User: The target is a bacterial glutaredoxin domain-containing protein.

Target sequence: MFKKDPSRRARPAASHAEAAQHVAQGGVAIYWRPGCPFCSMLERGLAEDADRATWTNIWEDRDAQAFVESLNDGNATVPTVVTRDEHFVAASREQVALTRALIANSTAAR

Starting antibody Fv, numbered sequentially along each chain: VH: QVQLVQSGAEVKKPGASVKVSCKASGYNFKPAAINWMRQAPGQGLEWMGWIATHDGETKYADKFQGRVTFTLDTSISTAYMELSRLRSDDTAVYYCARLSADLSAFAYWGQGTLVTVSS VL: DVVMTQSPLSLPVTLGQPASISCRSSQSLLQSYGEQTLHWYLQKPGQSPQLLIYKVSKRFSGVPDRFSGSGSGTDFTLKISRVEAEDVGVYYCMQEGEEPNTFGQGTKLEIK

Predicted complex (target, then binder):
């Protein structure tokens, strides 16, 4: 179902602890998993701005998965976008646009 | 606590334009997606589109494409909806609402702005 | 466009009795990740719409537990277990899963 995208840039994985710190500093954290079509669509919609957020693979970080489940009624639903003030699943064009705005307006260096 | 305050009622002639403001207050202005809806007298609600407050990205419902423009003045935490070439069937109460992204729903609405289009 | 059809359009109810409002969509609202973005709003006379129920069955903050939502796919229901005077107004269902976002025609609830 999901293909490797050879144009996709490699991105340093953030741990849940690193993501939480980034959020505490005013940044945007994105929780994702391999093979998630909405995660791929979010990354494409963010383009170069994607590098300004932390990206945490919930399949490789047990604390990240537990955290996402705590936000989403016990479900490990991704992509989940987290800031100091809010969190949401980014599944619509409007939510992708909001994520881009949150990144552009963030105070944390990335 | 988010509060959205809209501009006052307008009376316009056919062919004119109207610009309705929607100001966020009572909390620090933050990146948002502001949606616009309208409600003709005695009728239901109709979605018009949205604007993302940081970069001004817009989506317009096809019905309004070419007649509606959403804009921002971020220095005063205000979104605008301008509708041109007004017709009598544009008479409605116009609402702004902020997307509550975690709910995928509109928890906070402006008070509404009545726009009357008549000869 | 997704057409939302409400029934009934007018709902006179005796105070203290249950009420039920139906909403049908022209296509399934079930998203690939398992959620349905079907919401219920109440517009009291002279007021802006207020959110009651989101994502089919979740009560918004401050909404009394006498309000409940259910349904799946294309068929959804709002129930009020015991109608109170403050429940008077027009109830709208709305879908957010497909642009343009669309509302039902509204159901006017009145006390007999």
């Amino acid at each position: 179902m999901f293909k490797k995208d050879p144009s996709r840039r490699a991105r340093p994985a953030a741990s849940h602890a690193e993501a939480a710190q980034h959020v505490a500093q005013g940044g945007v954290a994105i929780y994702w998993r391999p093979g998630c079509p909405f995660c791929s669509m979010l990354e494409r919609g963010l383009a170069e701005d994607a590098d300004r957020a932390t990206w945490t693979n919930i399949w490789e970080d047990r604390d990240a998965q537990a955290f996402v489940e705590s936000l989403n009624d016990g479900n490990a639903t991704v992509p989940t976008v987290v800031t100091r003030d809010e969190h949401f699943v980014a599944a619509s064009r409007e939510q992708v646009a909001l994520t881009r705005a949150l990144i552009a307006n963030s105070t944390a260096a990335r | 606590q988010v509060q959205l305050v809209q501009s006052g009622a307008e009376v316009k002639k056919p062919g004119a334009s109207v610009k309705v403001s929607c100001k966020a207050s009572g909390y620090n202005f933050k990146p948002a997606a502001i949606n616009w809806m309208r409600q003709a007298p005695g009728q239901g609600l109709e979605w018009m589109g949205w604007i993302a407050t940081h970069d001004g990205e817009t989506k317009y419902a096809d019905k309004f494409q070419g007649r509606v423009t959403f804009t921002l003045d971020t220095s005063i935490s205000t979104a605008y909806m301008e509708l041109s070439r007004l017709r009598s069937d544009d008479t409605a109460v116009y609402y702004c609402a902020r997307l509550s992204a975690d709910l995928s729903a509109f928890a906070y609405w402006g008070q509404g702005t009545l726009v009357t289009v008549s000869s | 466009d997704v057409v939302m059809t409400q029934s009934p359009l007018s709902l006179p109810v005796t105070l203290g009795q249950p009420a039920s409002i139906s909403c049908r969509s022209s296509q399934s609202l079930l998203q690939s990740y398992g959620e349905q973005t079907l919401h219920w709003y109440l517009q009291k006379p002279g007021q802006s719409p207020q959110l009651l129920i989101y994502k089919v069955s979740k009560r918004f903050s401050g909404v009394p537990d006498r309000f409940s939502g259910s349904g799946s796919g294309t068929d959804f229901t709002l129930k009020i277990s015991r109608v109170e005077a403050e429940d008077v107004g027009v109830y709208y269902c709305m879908q957010e899963g497909e642009e343009p976002n669309t509302f039902g025609q509204g159901t006017k609830l009145e006390i007999k």

Expert: All structures and effects on binding described here are computed predictions, not laboratory measurements.

User: Does heavy-chain Glu57Asp/Leu99Ile with light-chain Glu96Asp weaken or strengthen binding?

Expert: It weakens predicted binding, so the starting design remains the template for further substitutions. Two acidic side chains shorten and a hydrophobic one branches differently. Neither design is placed reliably on the target, so contacts cannot explain the loss.

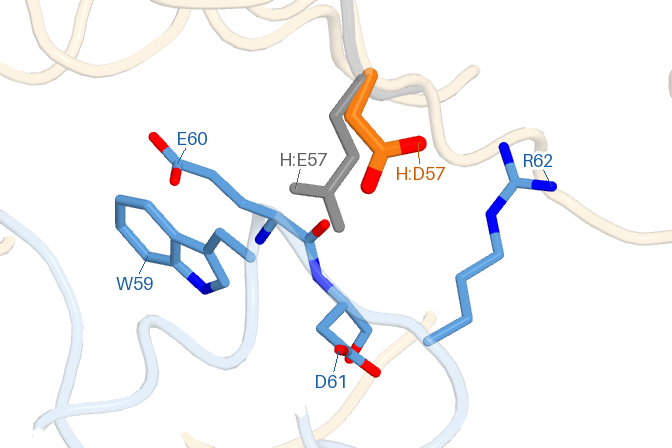
Heavy-chain Glu57Asp near target Trp59 and Arg62, with the template overlaid on the variant's pose, the old side chain gray, the new orange and target residues blue. In every panel, a dashed line is a polar contact in that particular model; the text counts only contacts that most of the models share.

User: Does the light-chain Tyr33Phe variant hold on more tightly?

Expert: Seemingly not; its modelled grip loosens, and the template stays. This CDR-L1 position keeps its ring and loses its hydroxyl, but what it touches remains uncertain.

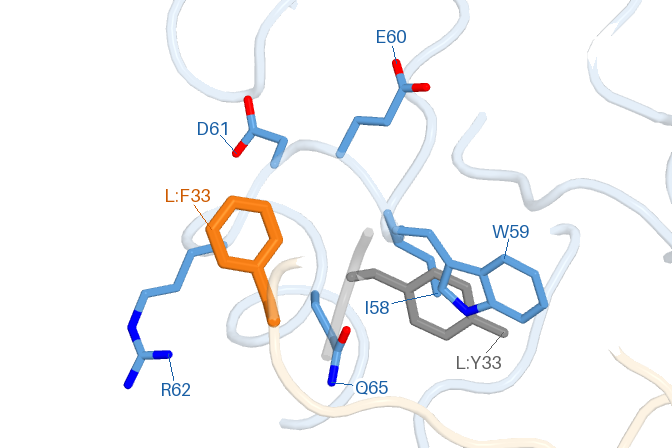
Light-chain Tyr33Phe near target Trp59, Glu60 and Arg62, with the template overlaid on the variant's pose.

User: Does binding survive heavy-chain Ala101Val intact?

Expert: No, it is predicted to weaken, so alanine stays. Valine adds branched bulk to CDR-H3, though without a trustworthy pose the cause is unclear.

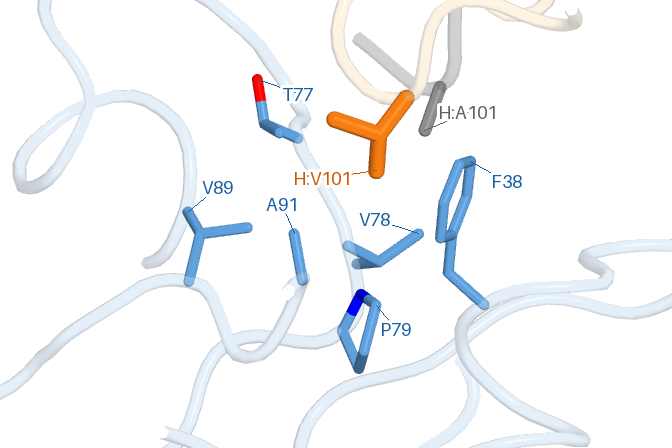
Heavy-chain Ala101Val near target Phe38 and Val78, with the template overlaid on the variant's pose.

User: Would light-chain Tyr33Asn be a gain or a loss for binding?

Expert: A large predicted gain, and this variant becomes the template. The antibody now takes a well-defined position, with light-chain Asn33 against target Phe38 and Thr77. Since tyrosine and phenylalanine both fare worse, this spot probably suits a compact polar side chain better than an aromatic ring.

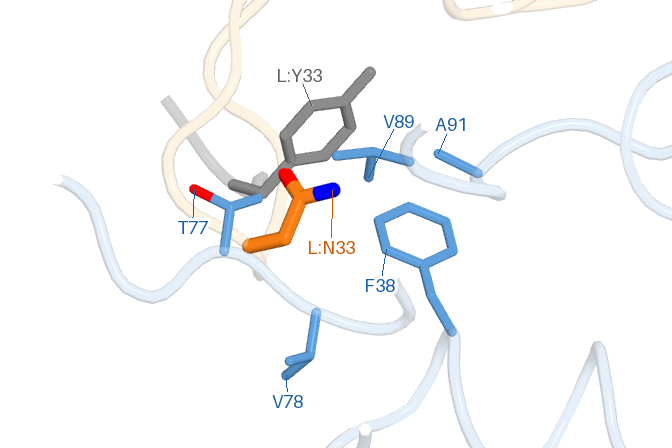
Light-chain Tyr33Asn with target Phe38 and Thr77.

User: Is the heavy-chain Pro31Val/Glu57Asp/Ser104Pro variant worse at binding than the template?

Expert: Yes, far worse in the prediction, and it is set aside. In the template, heavy-chain Pro31 rests on target Ala101, Glu57 forms a salt bridge with target Arg100, and Ser104 hydrogen-bonds to target Gln95. The variant has no dependable placement. Aspartate may fall short of the arginine, and proline lacks serine's hydrogen-bond donors, but no single substitution can be blamed.

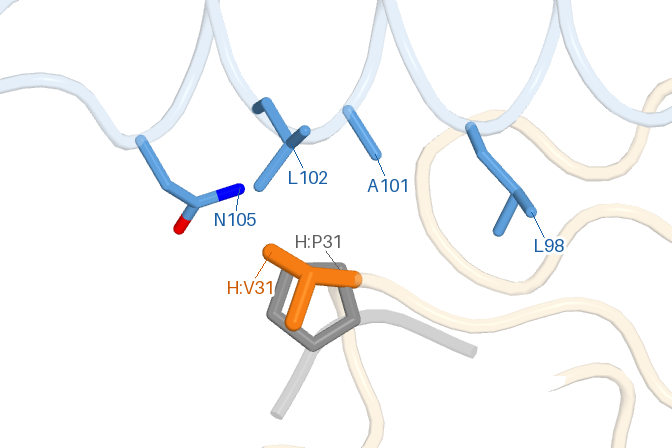
Heavy-chain Pro31Val with target Ala101 and Leu102.

User: Tell me what heavy-chain Lys59Arg/Leu99Asp/Ala101Asp does to affinity.

Expert: It lowers predicted affinity sharply, leaving the pose uncertain and the template unchanged. Heavy-chain Lys59 lies near target Arg93, a like-charge pairing that arginine would preserve. Heavy-chain Leu99 leans on target Glu94, while heavy-chain Ala101 meets target Phe88 and makes a backbone hydrogen bond to Gln95. The aspartates plausibly sacrifice that packing and bring negative charge too near target Glu94.

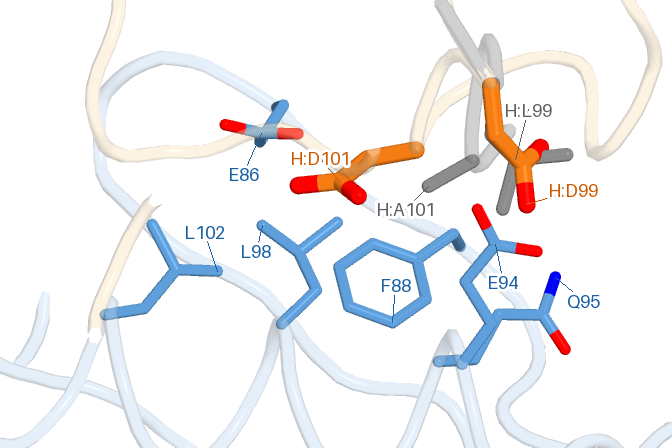
Heavy-chain Leu99Asp/Ala101Asp overlaid on the template's pose, with target Phe88, Glu94 and Gln95.

User: Does heavy-chain His54Trp/Asp55Trp/Glu57Met weaken or strengthen binding?

Expert: It greatly weakens modelled binding and is dropped. These CDR-H2 residues face a target helix: His54 lies against target Ala101 and Ala104, and both acids form salt bridges with target Arg100. The variant cannot be placed with confidence, perhaps because it removes both charges while adding two bulky rings.

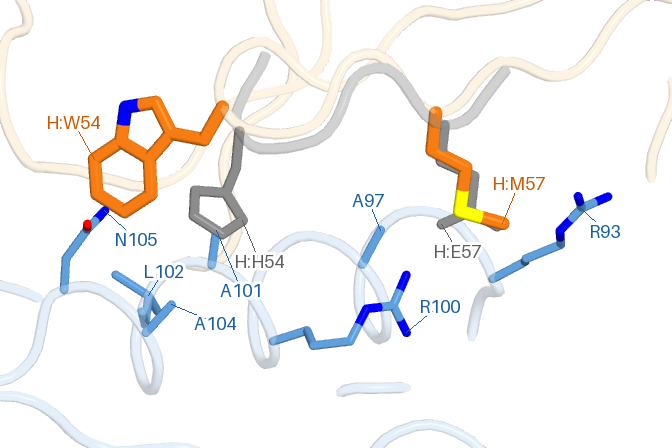
Heavy-chain His54Trp/Glu57Met overlaid on the template's pose, with target Arg100, Ala101 and Ala104.

User: Does the heavy-chain Asn35His/Glu57Gln/Asp102Ala variant hold on more tightly?

Expert: Seemingly not; its predicted grip loosens greatly and its placement becomes unreliable. The template stays, with heavy-chain Asn35 hydrogen-bonded to target Glu94, Glu57 paired with target Arg100, and Asp102 just grazing target His87 and Phe88. Disturbing the hydrogen bond or neutralizing the salt bridge could each matter.

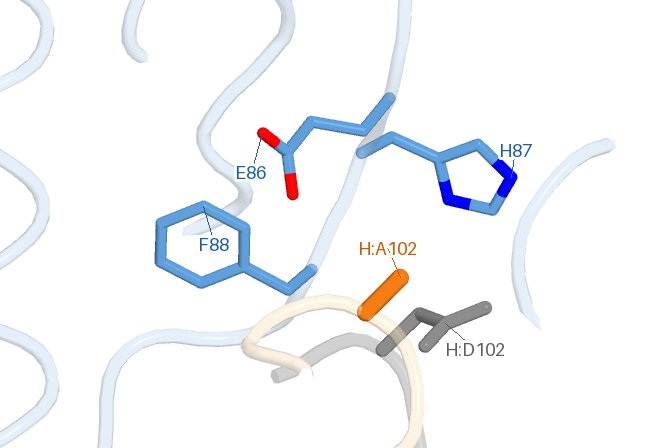
Heavy-chain Asp102Ala with target Glu86, His87 and Phe88.

User: Does binding survive heavy-chain Ala32Arg intact?

Expert: Yes, and it is predicted to improve, making this the template. Alanine in CDR-H1 scarcely reaches target Leu98, whereas arginine lies along it and forms a salt bridge with target Glu86. The longer side chain appears to fill unused space. An unfavorable approach between light-chain Glu96 and target Glu94 also disappears, which may help.

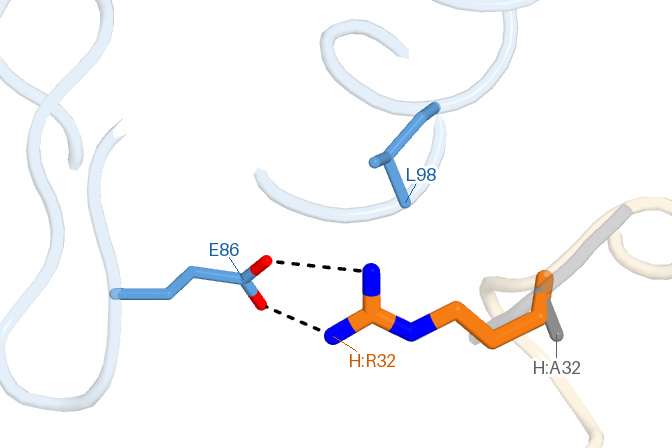
Heavy-chain Ala32Arg with target Glu86 and Leu98.

User: Would heavy-chain Arg32Tyr/Asp102Ser with light-chain Glu96Tyr be a gain or a loss?

Expert: A computed gain, and all three enter the template. Heavy-chain Tyr32 trades the salt bridge for a hydrogen bond and packing with target Glu86, while still touching Leu98. Heavy-chain Ser102, like the aspartate, only brushes target His87 and Phe88. In CDR-L3, where glutamate hardly met target Ser92, light-chain Tyr96 presses against it and hydrogen-bonds to both it and target Glu94. Replacing an acid with a donor there plausibly helps, but the credit cannot be divided.

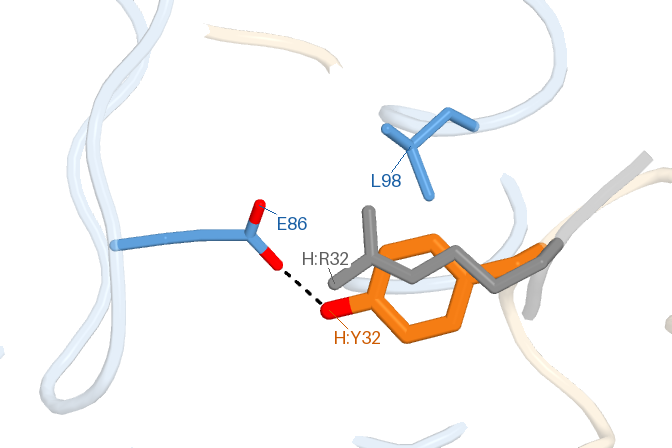
Heavy-chain Arg32Tyr with target Glu86 and Leu98.

User: Is the variant combining heavy-chain His54Asp/Ala101Ser with light-chain Tyr96Glu worse at binding than the template?

Expert: Yes, it is predicted to be much worse and is not kept. Heavy-chain Asp54 still touches target Ala101 but exchanges contact with Ala104 for a hydrogen bond to Asn105. Heavy-chain Ser101 stays against target Phe88 and bonds to Glu86, losing the backbone bond to Gln95. Light-chain Glu96 gives up tyrosine's bonds to target Ser92 and Glu94. The new hydrogen bonds apparently cannot repay these losses.

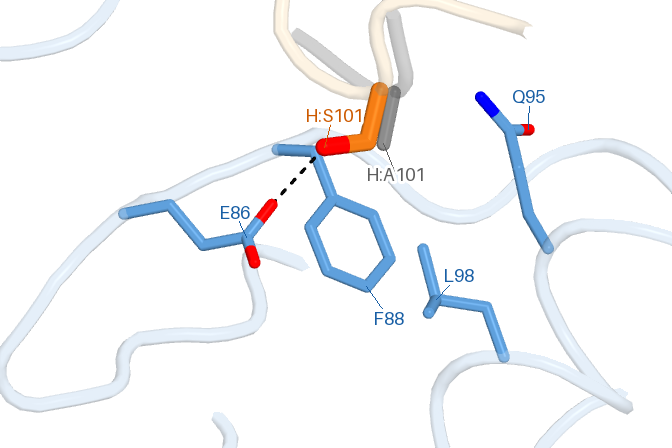
Heavy-chain Ala101Ser with target Glu86, Phe88 and Gln95.

User: Tell me what heavy-chain Pro31Val alone does to affinity.

Expert: It leaves expected affinity about unchanged, so proline stays. Either residue now sits against target Leu102. Elsewhere, heavy-chain Lys30 gains a backbone hydrogen bond to target Asn105, and His54 gains contact with target Arg100. Heavy-chain Tyr32 loses its packing against target Glu86, and heavy-chain Ala101 its bond to target Gln95. These shifts may cancel. The result suggests valine was not the main problem in the earlier triple substitution, although the template differed.

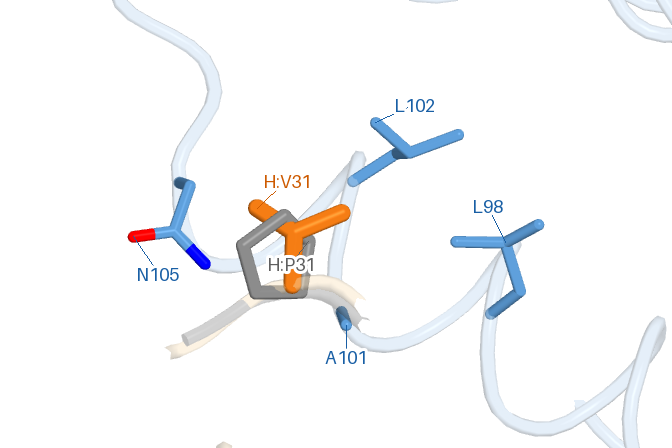
Heavy-chain Pro31Val with target Leu102 and Asn105.

User: Does heavy-chain Ala33Val weaken or strengthen binding?

Expert: It weakens computed binding, and the template keeps alanine. Both residues contact target Glu94, so the contacts do not explain the difference. There may be too little room for a branched side chain.

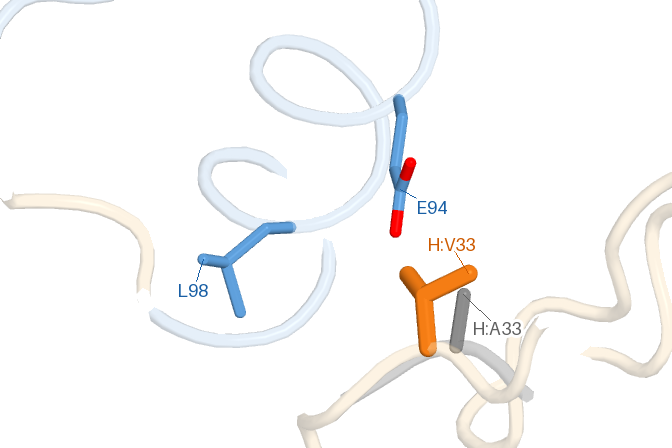
Heavy-chain Ala33Val with target Glu94 and Leu98.

User: Does the heavy-chain His54Tyr variant hold on more tightly?

Expert: Seemingly not; its modelled grip stays similar, and histidine remains. Both rings cover target Ala101 and Ala104, suggesting that either flat side chain suits this patch of small helix residues.

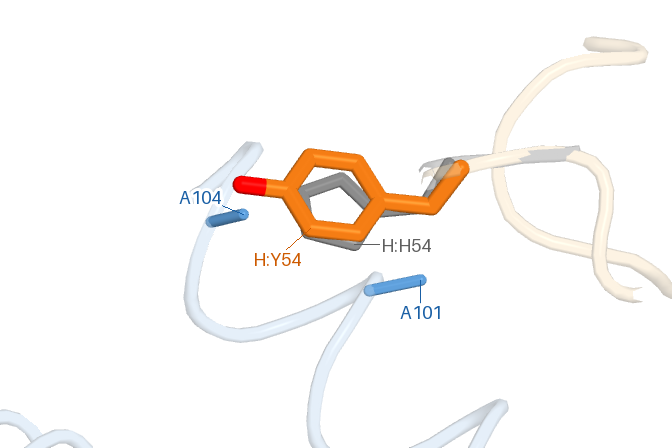
Heavy-chain His54Tyr with target Ala101 and Ala104.

User: Does binding survive heavy-chain Leu99Gln intact?

Expert: No, predicted binding weakens severely, so leucine stays. Leucine rests against target Glu94, while glutamine finds no consistent partner. The antibody shifts, and heavy-chain Pro31, His54 and Ala101 lose their respective contacts with target Leu102, Ala104 and Gln95. A hydrophobic residue here probably helps seat CDR-H3 and, through it, the wider interface.

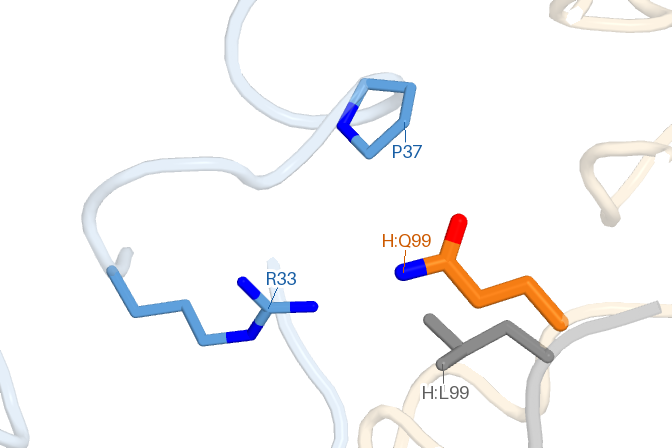
Heavy-chain Leu99Gln near target Arg33 and Pro37, with the template overlaid on the variant's pose.

User: Would heavy-chain Ala101Leu be a gain or a loss?

Expert: A predicted loss, leaving the template as it is. Leucine keeps contact with target Phe88 and also reaches Glu86 and Leu98, but the backbone hydrogen bond to Gln95 disappears. Its bulk may push the loop out of position, costing more than the added packing supplies.

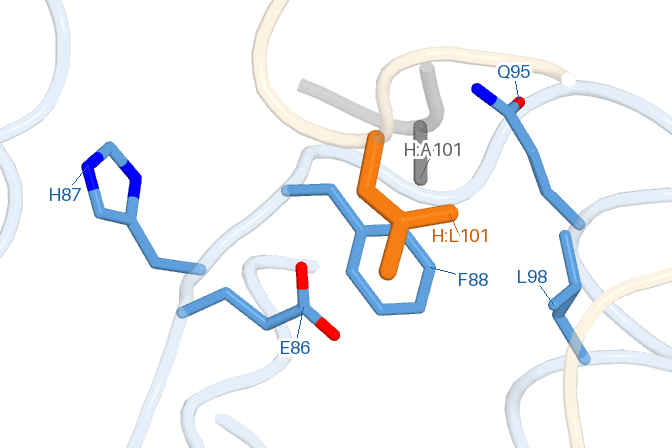
Heavy-chain Ala101Leu with target Glu86, Phe88, Gln95 and Leu98.

User: Is the heavy-chain Phe106Tyr variant worse at binding than the template?

Expert: No, it is roughly equivalent in the prediction, and phenylalanine stays. Phenylalanine only skims target Glu94, whereas tyrosine hydrogen-bonds to it. That glutamate already has partners in the template, so another may add little.

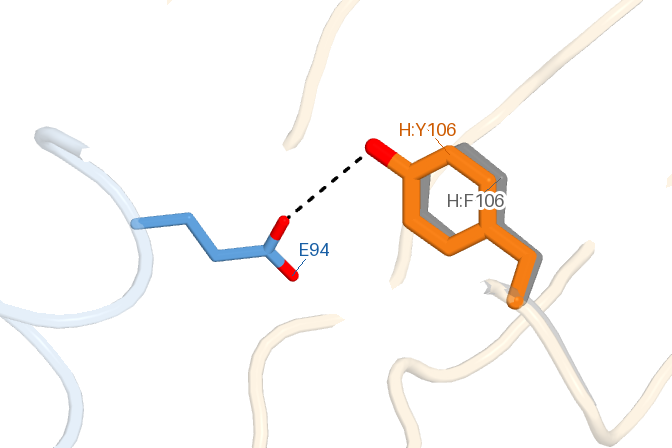
Heavy-chain Phe106Tyr with target Glu94.

User: Which design ranks highest, and what does this target want from a binder?

Expert: The best carries heavy-chain Ala32Tyr/Asp102Ser and light-chain Tyr33Asn/Glu96Tyr. It has a confidently modelled interface and is predicted to bind far better than the start.

Its sequence: VH: QVQLVQSGAEVKKPGASVKVSCKASGYNFKPYAINWMRQAPGQGLEWMGWIATHDGETKYADKFQGRVTFTLDTSISTAYMELSRLRSDDTAVYYCARLSASLSAFAYWGQGTLVTVSS VL: DVVMTQSPLSLPVTLGQPASISCRSSQSLLQSNGEQTLHWYLQKPGQSPQLLIYKVSKRFSGVPDRFSGSGSGTDFTLKISRVEAEDVGVYYCMQYGEEPNTFGQGTKLEIK

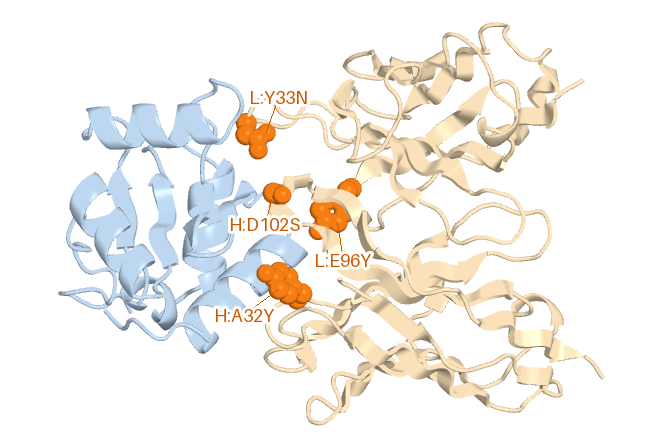
The final complex, with the target pale blue, the binder pale orange and side chains that differ from the start as orange spheres.

The predictions favor surrounding target Glu94 with a small heavy-chain Ala33, a hydrophobic heavy-chain Leu99, and hydrogen-bond donors at heavy-chain Asn35 and light-chain Tyr96. Along the same helix, they favor a ring at heavy-chain 54 and acids at heavy-chain 55 and 57 facing target Arg100, though those acids are only varied in combinations.

They also favor a long side chain with a donor tip at heavy-chain 32, spanning target Glu86 and Leu98, alanine at heavy-chain 101 beside target Phe88, and compact asparagine at light-chain 33 against target Phe38 and Thr77. Heavy-chain Trp50 against target Arg93, Glu94 and Ala97, and the salt bridge from light-chain Lys58 to target Asp73, are modelled contacts that no variant tests.

The predictions argue against aromatic rings at light-chain 33, extra bulk at heavy-chain 33 or 101, polar residues at heavy-chain 99, and probably an acid at light-chain 96. Extra contacts alone do not ensure better predicted binding, especially when they displace existing ones.